Scientist: Which surface of the target does this binder cover?

Colleague: It covers an exposed strand and the neighbouring helix of the acyl-CoA thioesterase FadM from Pseudoteredinibacter. Every structure and outcome here is computed, with nothing measured in a lab.

Scientist: The target sequence is: MESTIPVGKDDVNLAGHVDNVVLYRWFNEQRLELFDTVSQRRGKAFVPPYVKTELQFKREVFDHEAVKIELELTHTGNRSFQLYQVLRQDGDICATCETVAVNFCTETQEVIALDESLKALLAELL

Our starting lead, a 64-residue minibinder, is: MQYEFDEKLYELLKKFISDNVDSIFIFFEEDGNIIIILKDDDDFEIAELTLDKNGKVTVEPKER

Folding the sequences together gives this model.
């Protein structure tokens, strides 16, 4: 799954680069887009709670070019899964975000196993 | 950010994180607490922030 995000003058600080907290917001918005797509495709809400997020900032992001964020499913456990996002500008890796989430069922209020249909859907979208 | 002062504080916090923080770890605990660890480019923990379920923020700065 890839997203292209335009970078405008309102996104940069006085030093001319995008603040790291803005990069986190973009990572978060892309994950929400995935979750909304899963929710629509299966006809049932998918709002997995996070267990852990790790951000790494490697290069500054400027307003001369759009950024691209690639999202991958890098691990599946019994009840958990791991997403990995890489933010690039001009082909250079500028930031990464690793997220661990759990499959929470809102109807039972329990963390449940990832069933094969959910795994197959995530594999199709990613 | 409801007030002009809050916006200036928010801008200063964004700059601090951009200038000093190389990685951020966020742990979402079962009790509803959120723990945020800020690290520099030497993997040194600069600060730990805790947001509890009532919205109280505690900040523990770390010194080298």
């Amino acid at each position: 799954m890839e997203s292209t995000i335009p970078v405008g003058k309102d996104d940069v600080n006085l030093a001319g680069h995008v603040d790291n907290v803005v990069l986190y917001r973009w990572f978060n918005e892309q994950r929400l887009e995935l979750f909304d797509t899963v929710s629509q495709r299966r006809g049932k809400a998918f709002v997995p709670p996070y267990v852990k997020t790790e951000l790494q900032f490697k290069r500054e992001v400027f307003d001369h070019e759009a950024v691209k964020i690639e999202l991958e499913l890098t691990h599946t456990g019994n009840r958990s899964f791991q997403l990995y996002q890489v933010l690039r500008q001009d082909g250079d890796i500028c930031a990464t975000c690793e997220t661990v989430a759990v499959n929470f069922c809102t109807e039972t209020q329990e963390v449940i196993a990832l069933d094969e249909s959910l795994k197959a859907l995530l594999a199709e979208l990613l | 950010m409801q007030y002009e002062f809050d916006e200036k504080l928010y801008e200063l916090l964004k700059k601090f994180i951009s200038d000093n923080v190389d990685s951020i770890f966020i742990f979402f605990e079962e009790d509803g607490n959120i723990i945020i660890i800020l690290k520099d480019d030497d993997d040194f923990e600069i600060a730990e922030l805790t947001l509890d379920k009532n919205g109280k923020v505690t900040v523990e700065p770390k010194e080298r």

The binder's F28, in its first strand, rests against target Y50, V51 and K52 and pairs backbones with V51. Is predicted binding enhanced by F28M?

Colleague: No, greatly diminished. The mutant has no reliable placement on the target. A flexible methionine probably cannot replace the broad, flat ring.

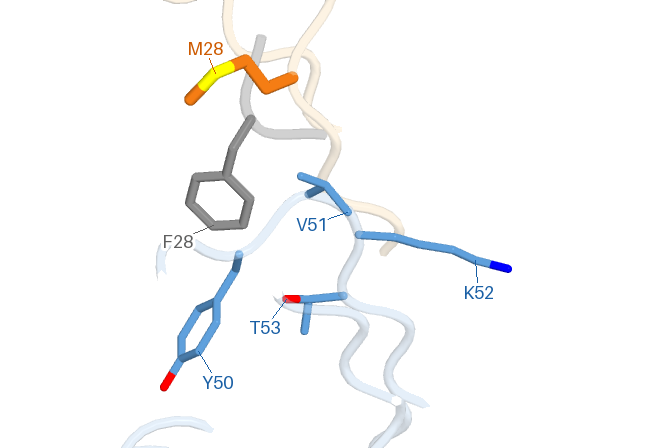
F28M beside target Y50, V51, K52 and T53, with the old side chain gray, the new one orange and target residues blue. In every panel, a dashed line is a polar contact in that particular model; some don't hold up in repeat predictions, and the text doesn't count them.

Scientist: K14, in the binder's first helix, touches target D19 and V21, forming a salt bridge with D19. With K14V, is the binder expected to become less sticky?

Colleague: Yes, less sticky, and its position becomes uncertain. Valine removes the positive charge near D19 and suits helices poorly, and either could matter.

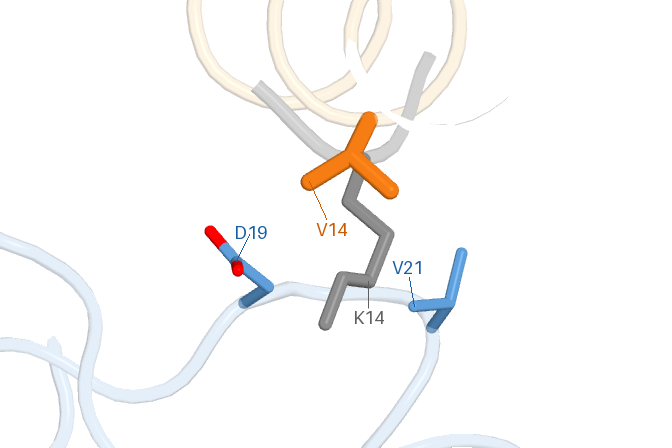
K14V with target D19 and V21.

Scientist: The binder's strand residue F25 lies against target E54. Does modelled binding get worse or better with F25Y?

Colleague: Most likely neither. Tyrosine keeps that contact and adds a hydrogen bond to target Q56, which may merely replace bonds to water. The current lead keeps F25.

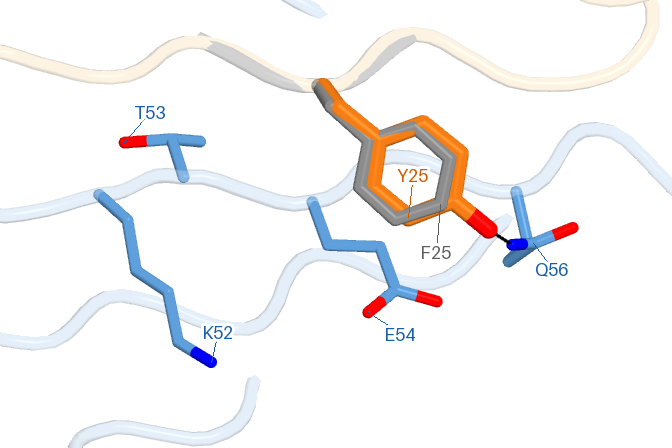
F25Y with target K52, T53, E54 and Q56.

Scientist: Next along the binder strand, I26 touches target Y24 and T53 and pairs backbones with T53. How would you categorise I26R: affinity-enhancing, affinity-reducing or affinity-neutral?

Colleague: Strongly affinity-reducing, as predicted. No convincing complex emerges, perhaps because a long, charged side chain fits badly between the target's helix and strand.

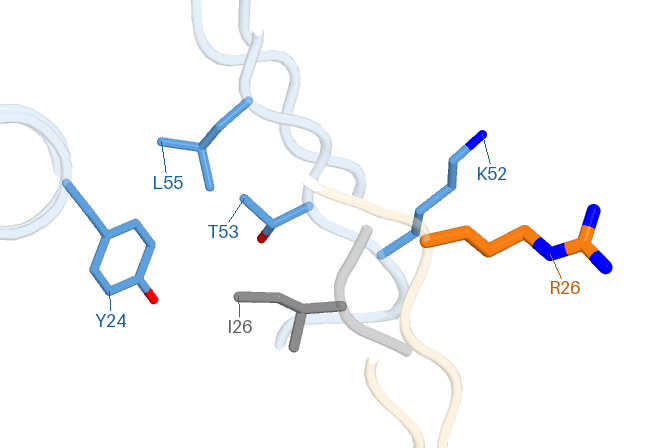
I26R laid onto the earlier pose, with target Y24, K52, T53 and L55.

Scientist: Back at binder F28, against target Y50, V51 and K52, does F28L enhance computed binding?

Colleague: No, it diminishes it, though less than methionine does, and the binding arrangement is unclear. Leucine is hydrophobic too, so that property alone seems insufficient.

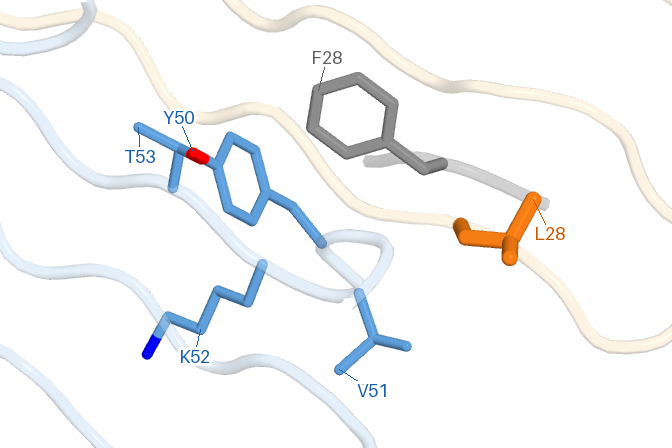
F28L with target Y50, V51, K52 and T53.

Scientist: K14F puts a ring where the binder's lysine meets target D19 and V21. Does the binder become less sticky?

Colleague: Yes, far less sticky in the prediction, with no dependable docking. Phenylalanine, like valine, is uncharged and may be a poor neighbour for the aspartate.

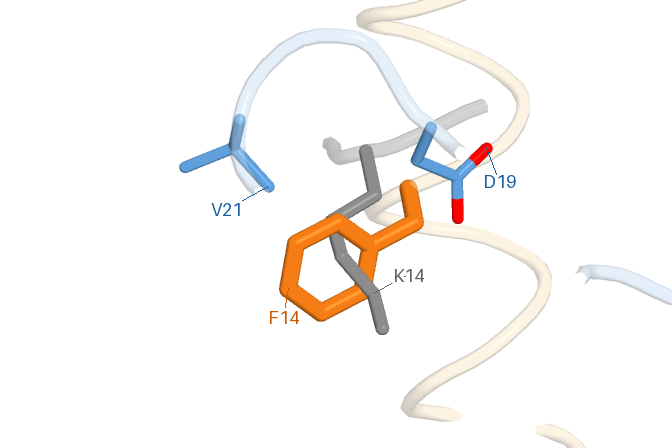
K14F with target D19 and V21.

Scientist: The binder's strand residue S23 only grazes target L55, Q56 and F57. Is binding predicted to get worse or better with S23L?

Colleague: Much worse, most likely. The mutant cannot be placed with confidence. Serine's faint contacts don't explain this, though extra bulk might disturb the strand pairing.

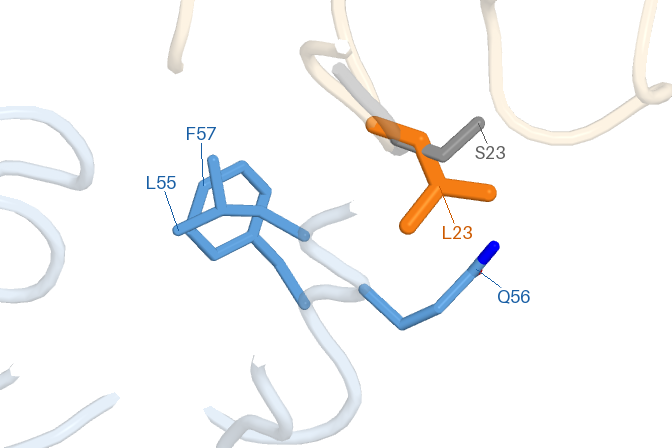
S23L laid onto the earlier pose, with target L55, Q56 and F57.

Scientist: Binder I24 pairs backbones with target L55 and nestles against L55 and F57. Which category does I24H fall into?

Colleague: Affinity-reducing, by a large predicted margin, and the complex is poorly defined. A polar ring plausibly suits those hydrophobic neighbours less well than isoleucine, whose branched shape also favors strands.

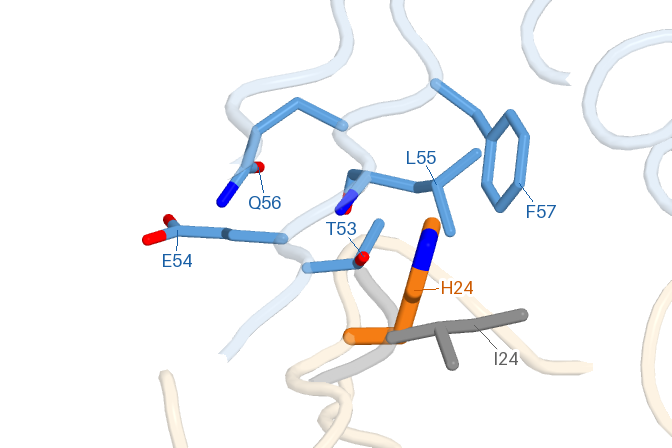
I24H laid onto the earlier pose, with target T53 through F57.

Scientist: Is binding enhanced when I24R replaces that same isoleucine beside target L55 and F57?

Colleague: No, it is expected to diminish, though less than with histidine. Again there is no trustworthy placement. Arginine's hydrocarbon stem may partly compensate for bringing a polar group to this patch.

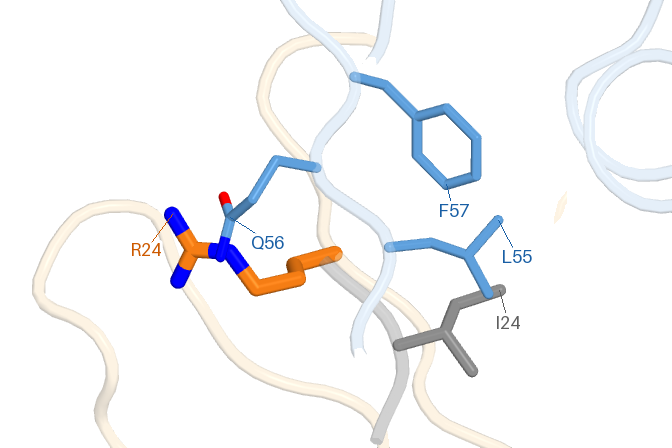
I24R laid onto the earlier pose, with target L55, Q56 and F57.

Scientist: F28I swaps the binder's ring on target Y50, V51 and K52 for a branched side chain. Is the modelled binder less sticky?

Colleague: Yes, much less, and it finds no clear seat on the target. With methionine, leucine and isoleucine all falling short, the ring's size or flatness seems important.

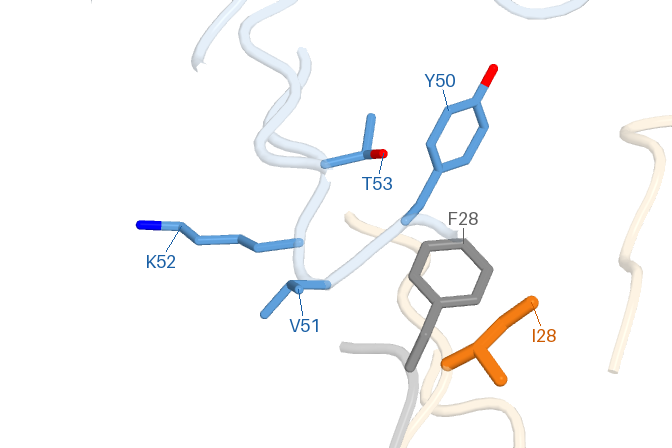
F28I laid onto the earlier pose, with target Y50 through T53.

Scientist: Returning to binder I26, against target Y24 and T53, does computed binding get worse or better with I26H?

Colleague: Far worse, most likely, with no reliable contacts to inspect. Histidine and arginine together suggest that this spot prefers a compact, nonpolar side chain.

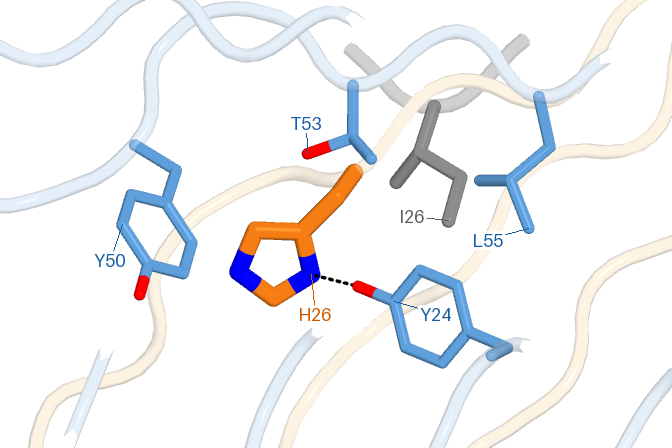
I26H with target Y24, Y50, T53 and L55.

Scientist: How would you categorise S23Q, at the binder serine that brushes target L55, Q56 and F57?

Colleague: Sharply affinity-reducing in the prediction, leaving the docking uncertain. Polar glutamine and nonpolar leucine both do badly, so size is a likelier cause than polarity.

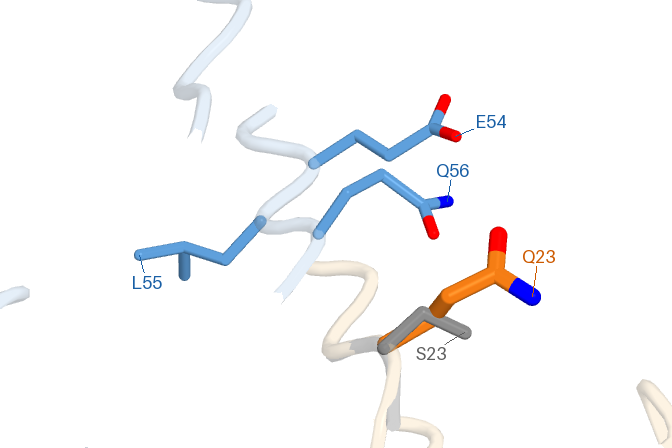
S23Q laid onto the earlier pose, with target E54, L55 and Q56.

Scientist: D6, in the binder's first helix, has no lasting contact with the target. Does D6E enhance predicted binding over the starting design?

Colleague: Yes, greatly, and this mutant becomes the current lead. E6 hydrogen-bonds to target Y24 and N28 and leans against Y24. The charge is unchanged, so the extra methylene probably supplies the reach.

Contacts shift elsewhere too. Binder Y10 now meets target V21 and R25, and binder L13 meets target Y24. Binder E11 no longer sits near the like-charged target D19, which may help, while binder S18 loses its hydrogen bonds to target D19 and N20.

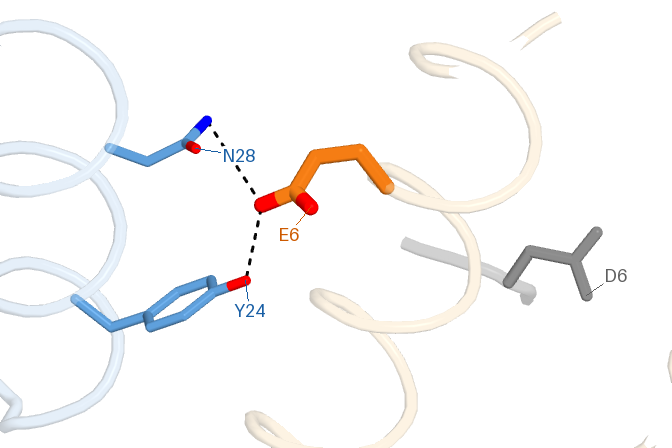
D6E with target Y24 and N28, the old binder laid onto the new pose.

Scientist: In this lead, the binder's own V21, in a loop, skims target N20 and F57. Does V21Y make the binder less sticky?

Colleague: Yes, it is expected to be far less sticky. Tyrosine settles against both residues, and binder Q2, L9 and L13 gain contacts with target Y50, Y24 and V21 respectively, but binder K14 leaves target V21. The ring may shift the binder unfavorably, although the contacts alone don't explain so large a drop.

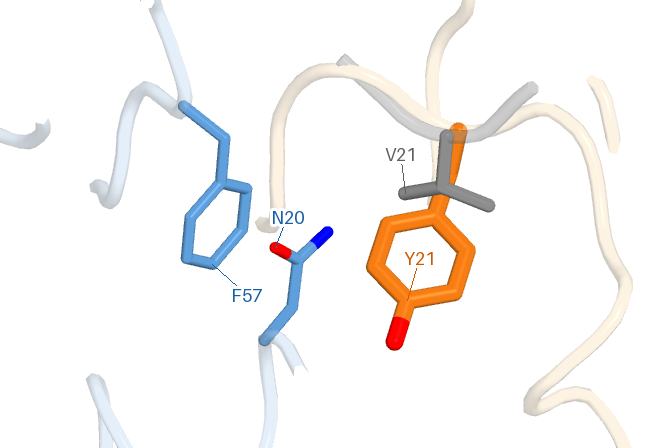
Binder V21Y with target N20 and F57.

Scientist: The binder's strand residue F27 rests on target K52. Does predicted binding get worse or better with F27Y?

Colleague: Most likely neither. Tyrosine also rests on K52, and its hydroxyl apparently adds nothing useful. The current lead stands.

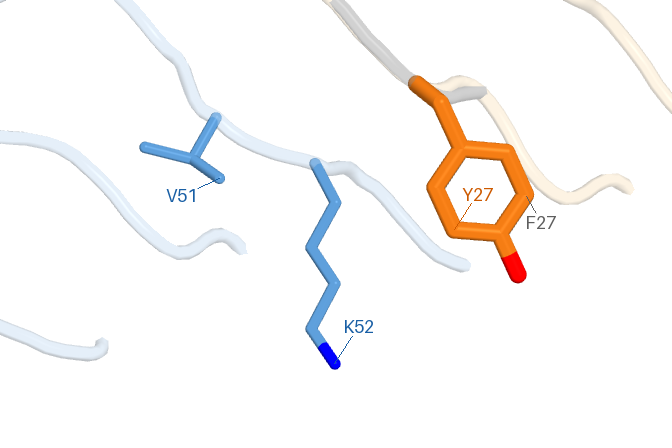
F27Y with target V51 and K52.

Scientist: L13, in the binder helix, now touches target Y24. What is the category for L13I?

Colleague: Strongly affinity-reducing, as modelled. I13 touches target V21 and Y24, and binder I26 regains Y24, but binder Y10 and I17 both lose target V21. Branching closer to the backbone may alter how the helix sits.

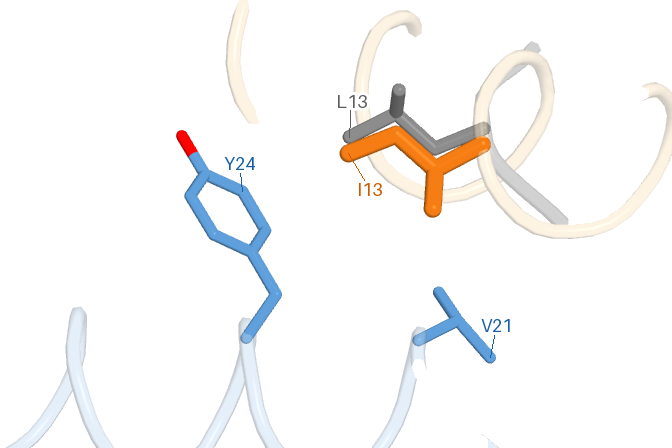
L13I with target V21 and Y24.

Scientist: In the current lead, binder K14 lies against target V21, without its earlier salt bridge. Is computed binding enhanced by K14I?

Colleague: No, greatly diminished, even though isoleucine touches both target D19 and V21. Losing a salt bridge therefore cannot explain every substitution here. All the replacements are hydrophobic, so a flexible, charged side chain may simply suit the surroundings of D19 better.

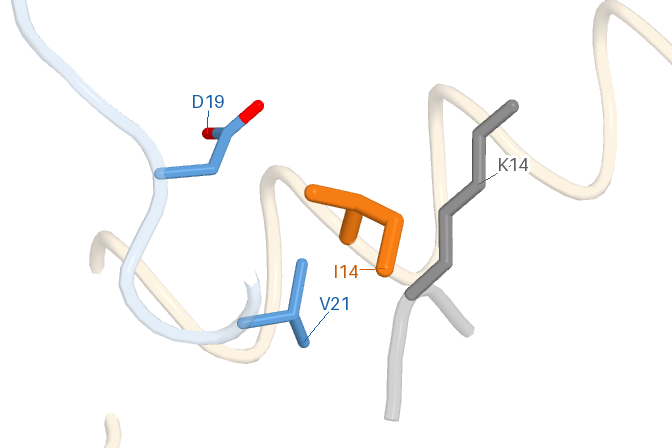
K14I with target D19 and V21, the old binder laid onto the new pose.

Scientist: F27E puts an acid where the binder's ring meets target K52. Does the binder become less sticky?

Colleague: No, about equally sticky in the prediction, so F27 stays. Glutamate only brushes target V51 and K52, with no salt bridge, while binder S23 picks up target Q56 and binder F25 picks up K52. Those contacts may offset the missing ring.

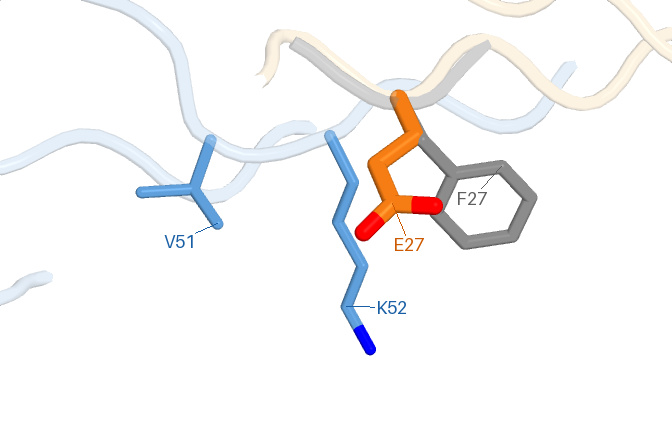
F27E with target V51 and K52.

Scientist: D22, at the start of the binder strand, pairs backbones with target F57. Does modelled binding get worse or better with D22M?

Colleague: Better, most likely, and the substitution joins the current lead. Methionine keeps the backbone hydrogen bond and also lies against F57, whose ring probably prefers a nonpolar neighbour to a carboxylate. Binder Q2 also gains contacts with target P49 and Y50, including a hydrogen bond to the Y50 backbone.

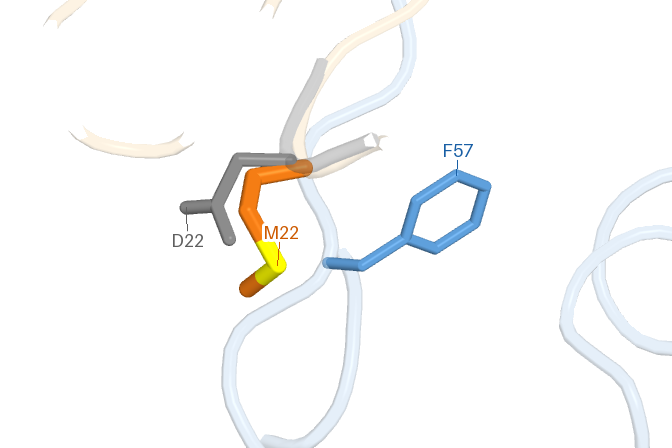
D22M with target F57.

Scientist: Which design is best overall?

Colleague: D6E+D22M, which is predicted to bind far better than the start, with a confidently modelled interface. Its sequence is: MQYEFEEKLYELLKKFISDNVMSIFIFFEEDGNIIIILKDDDDFEIAELTLDKNGKVTVEPKER

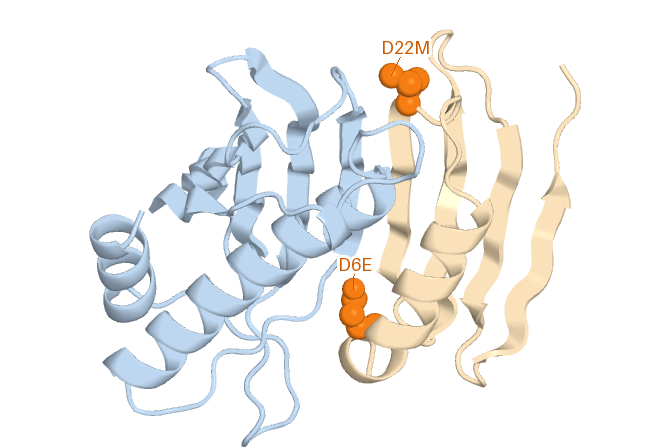
The final complex, with the target pale blue, the binder pale orange and the side chains changed by D6E+D22M as orange spheres.

Scientist: So what does this target want from a binder?

Colleague: The predictions favor a strand whose positions 22, 24, 26 and 28 pair backbones with target F57, L55, T53 and V51. Those positions do best with nonpolar side chains: methionine at 22, isoleucine at 24 and 26, and phenylalanine at 28. Between them, 25 accepts tyrosine and 27 accepts tyrosine or glutamate.

On the binder helix, they favor a glutamate at 6 to reach target Y24 and N28, leucine at 13 against target Y24, and lysine at 14 beside target V21. Binder Q2, Y3, Y10 and I17 also make contact, though no mutant tests them.

They disfavor histidine or arginine at binder positions 24 and 26, aliphatic replacements at 28, hydrophobic replacements at 14, isoleucine at 13, and added bulk at 21 or 23, even where the original residue hardly meets the target.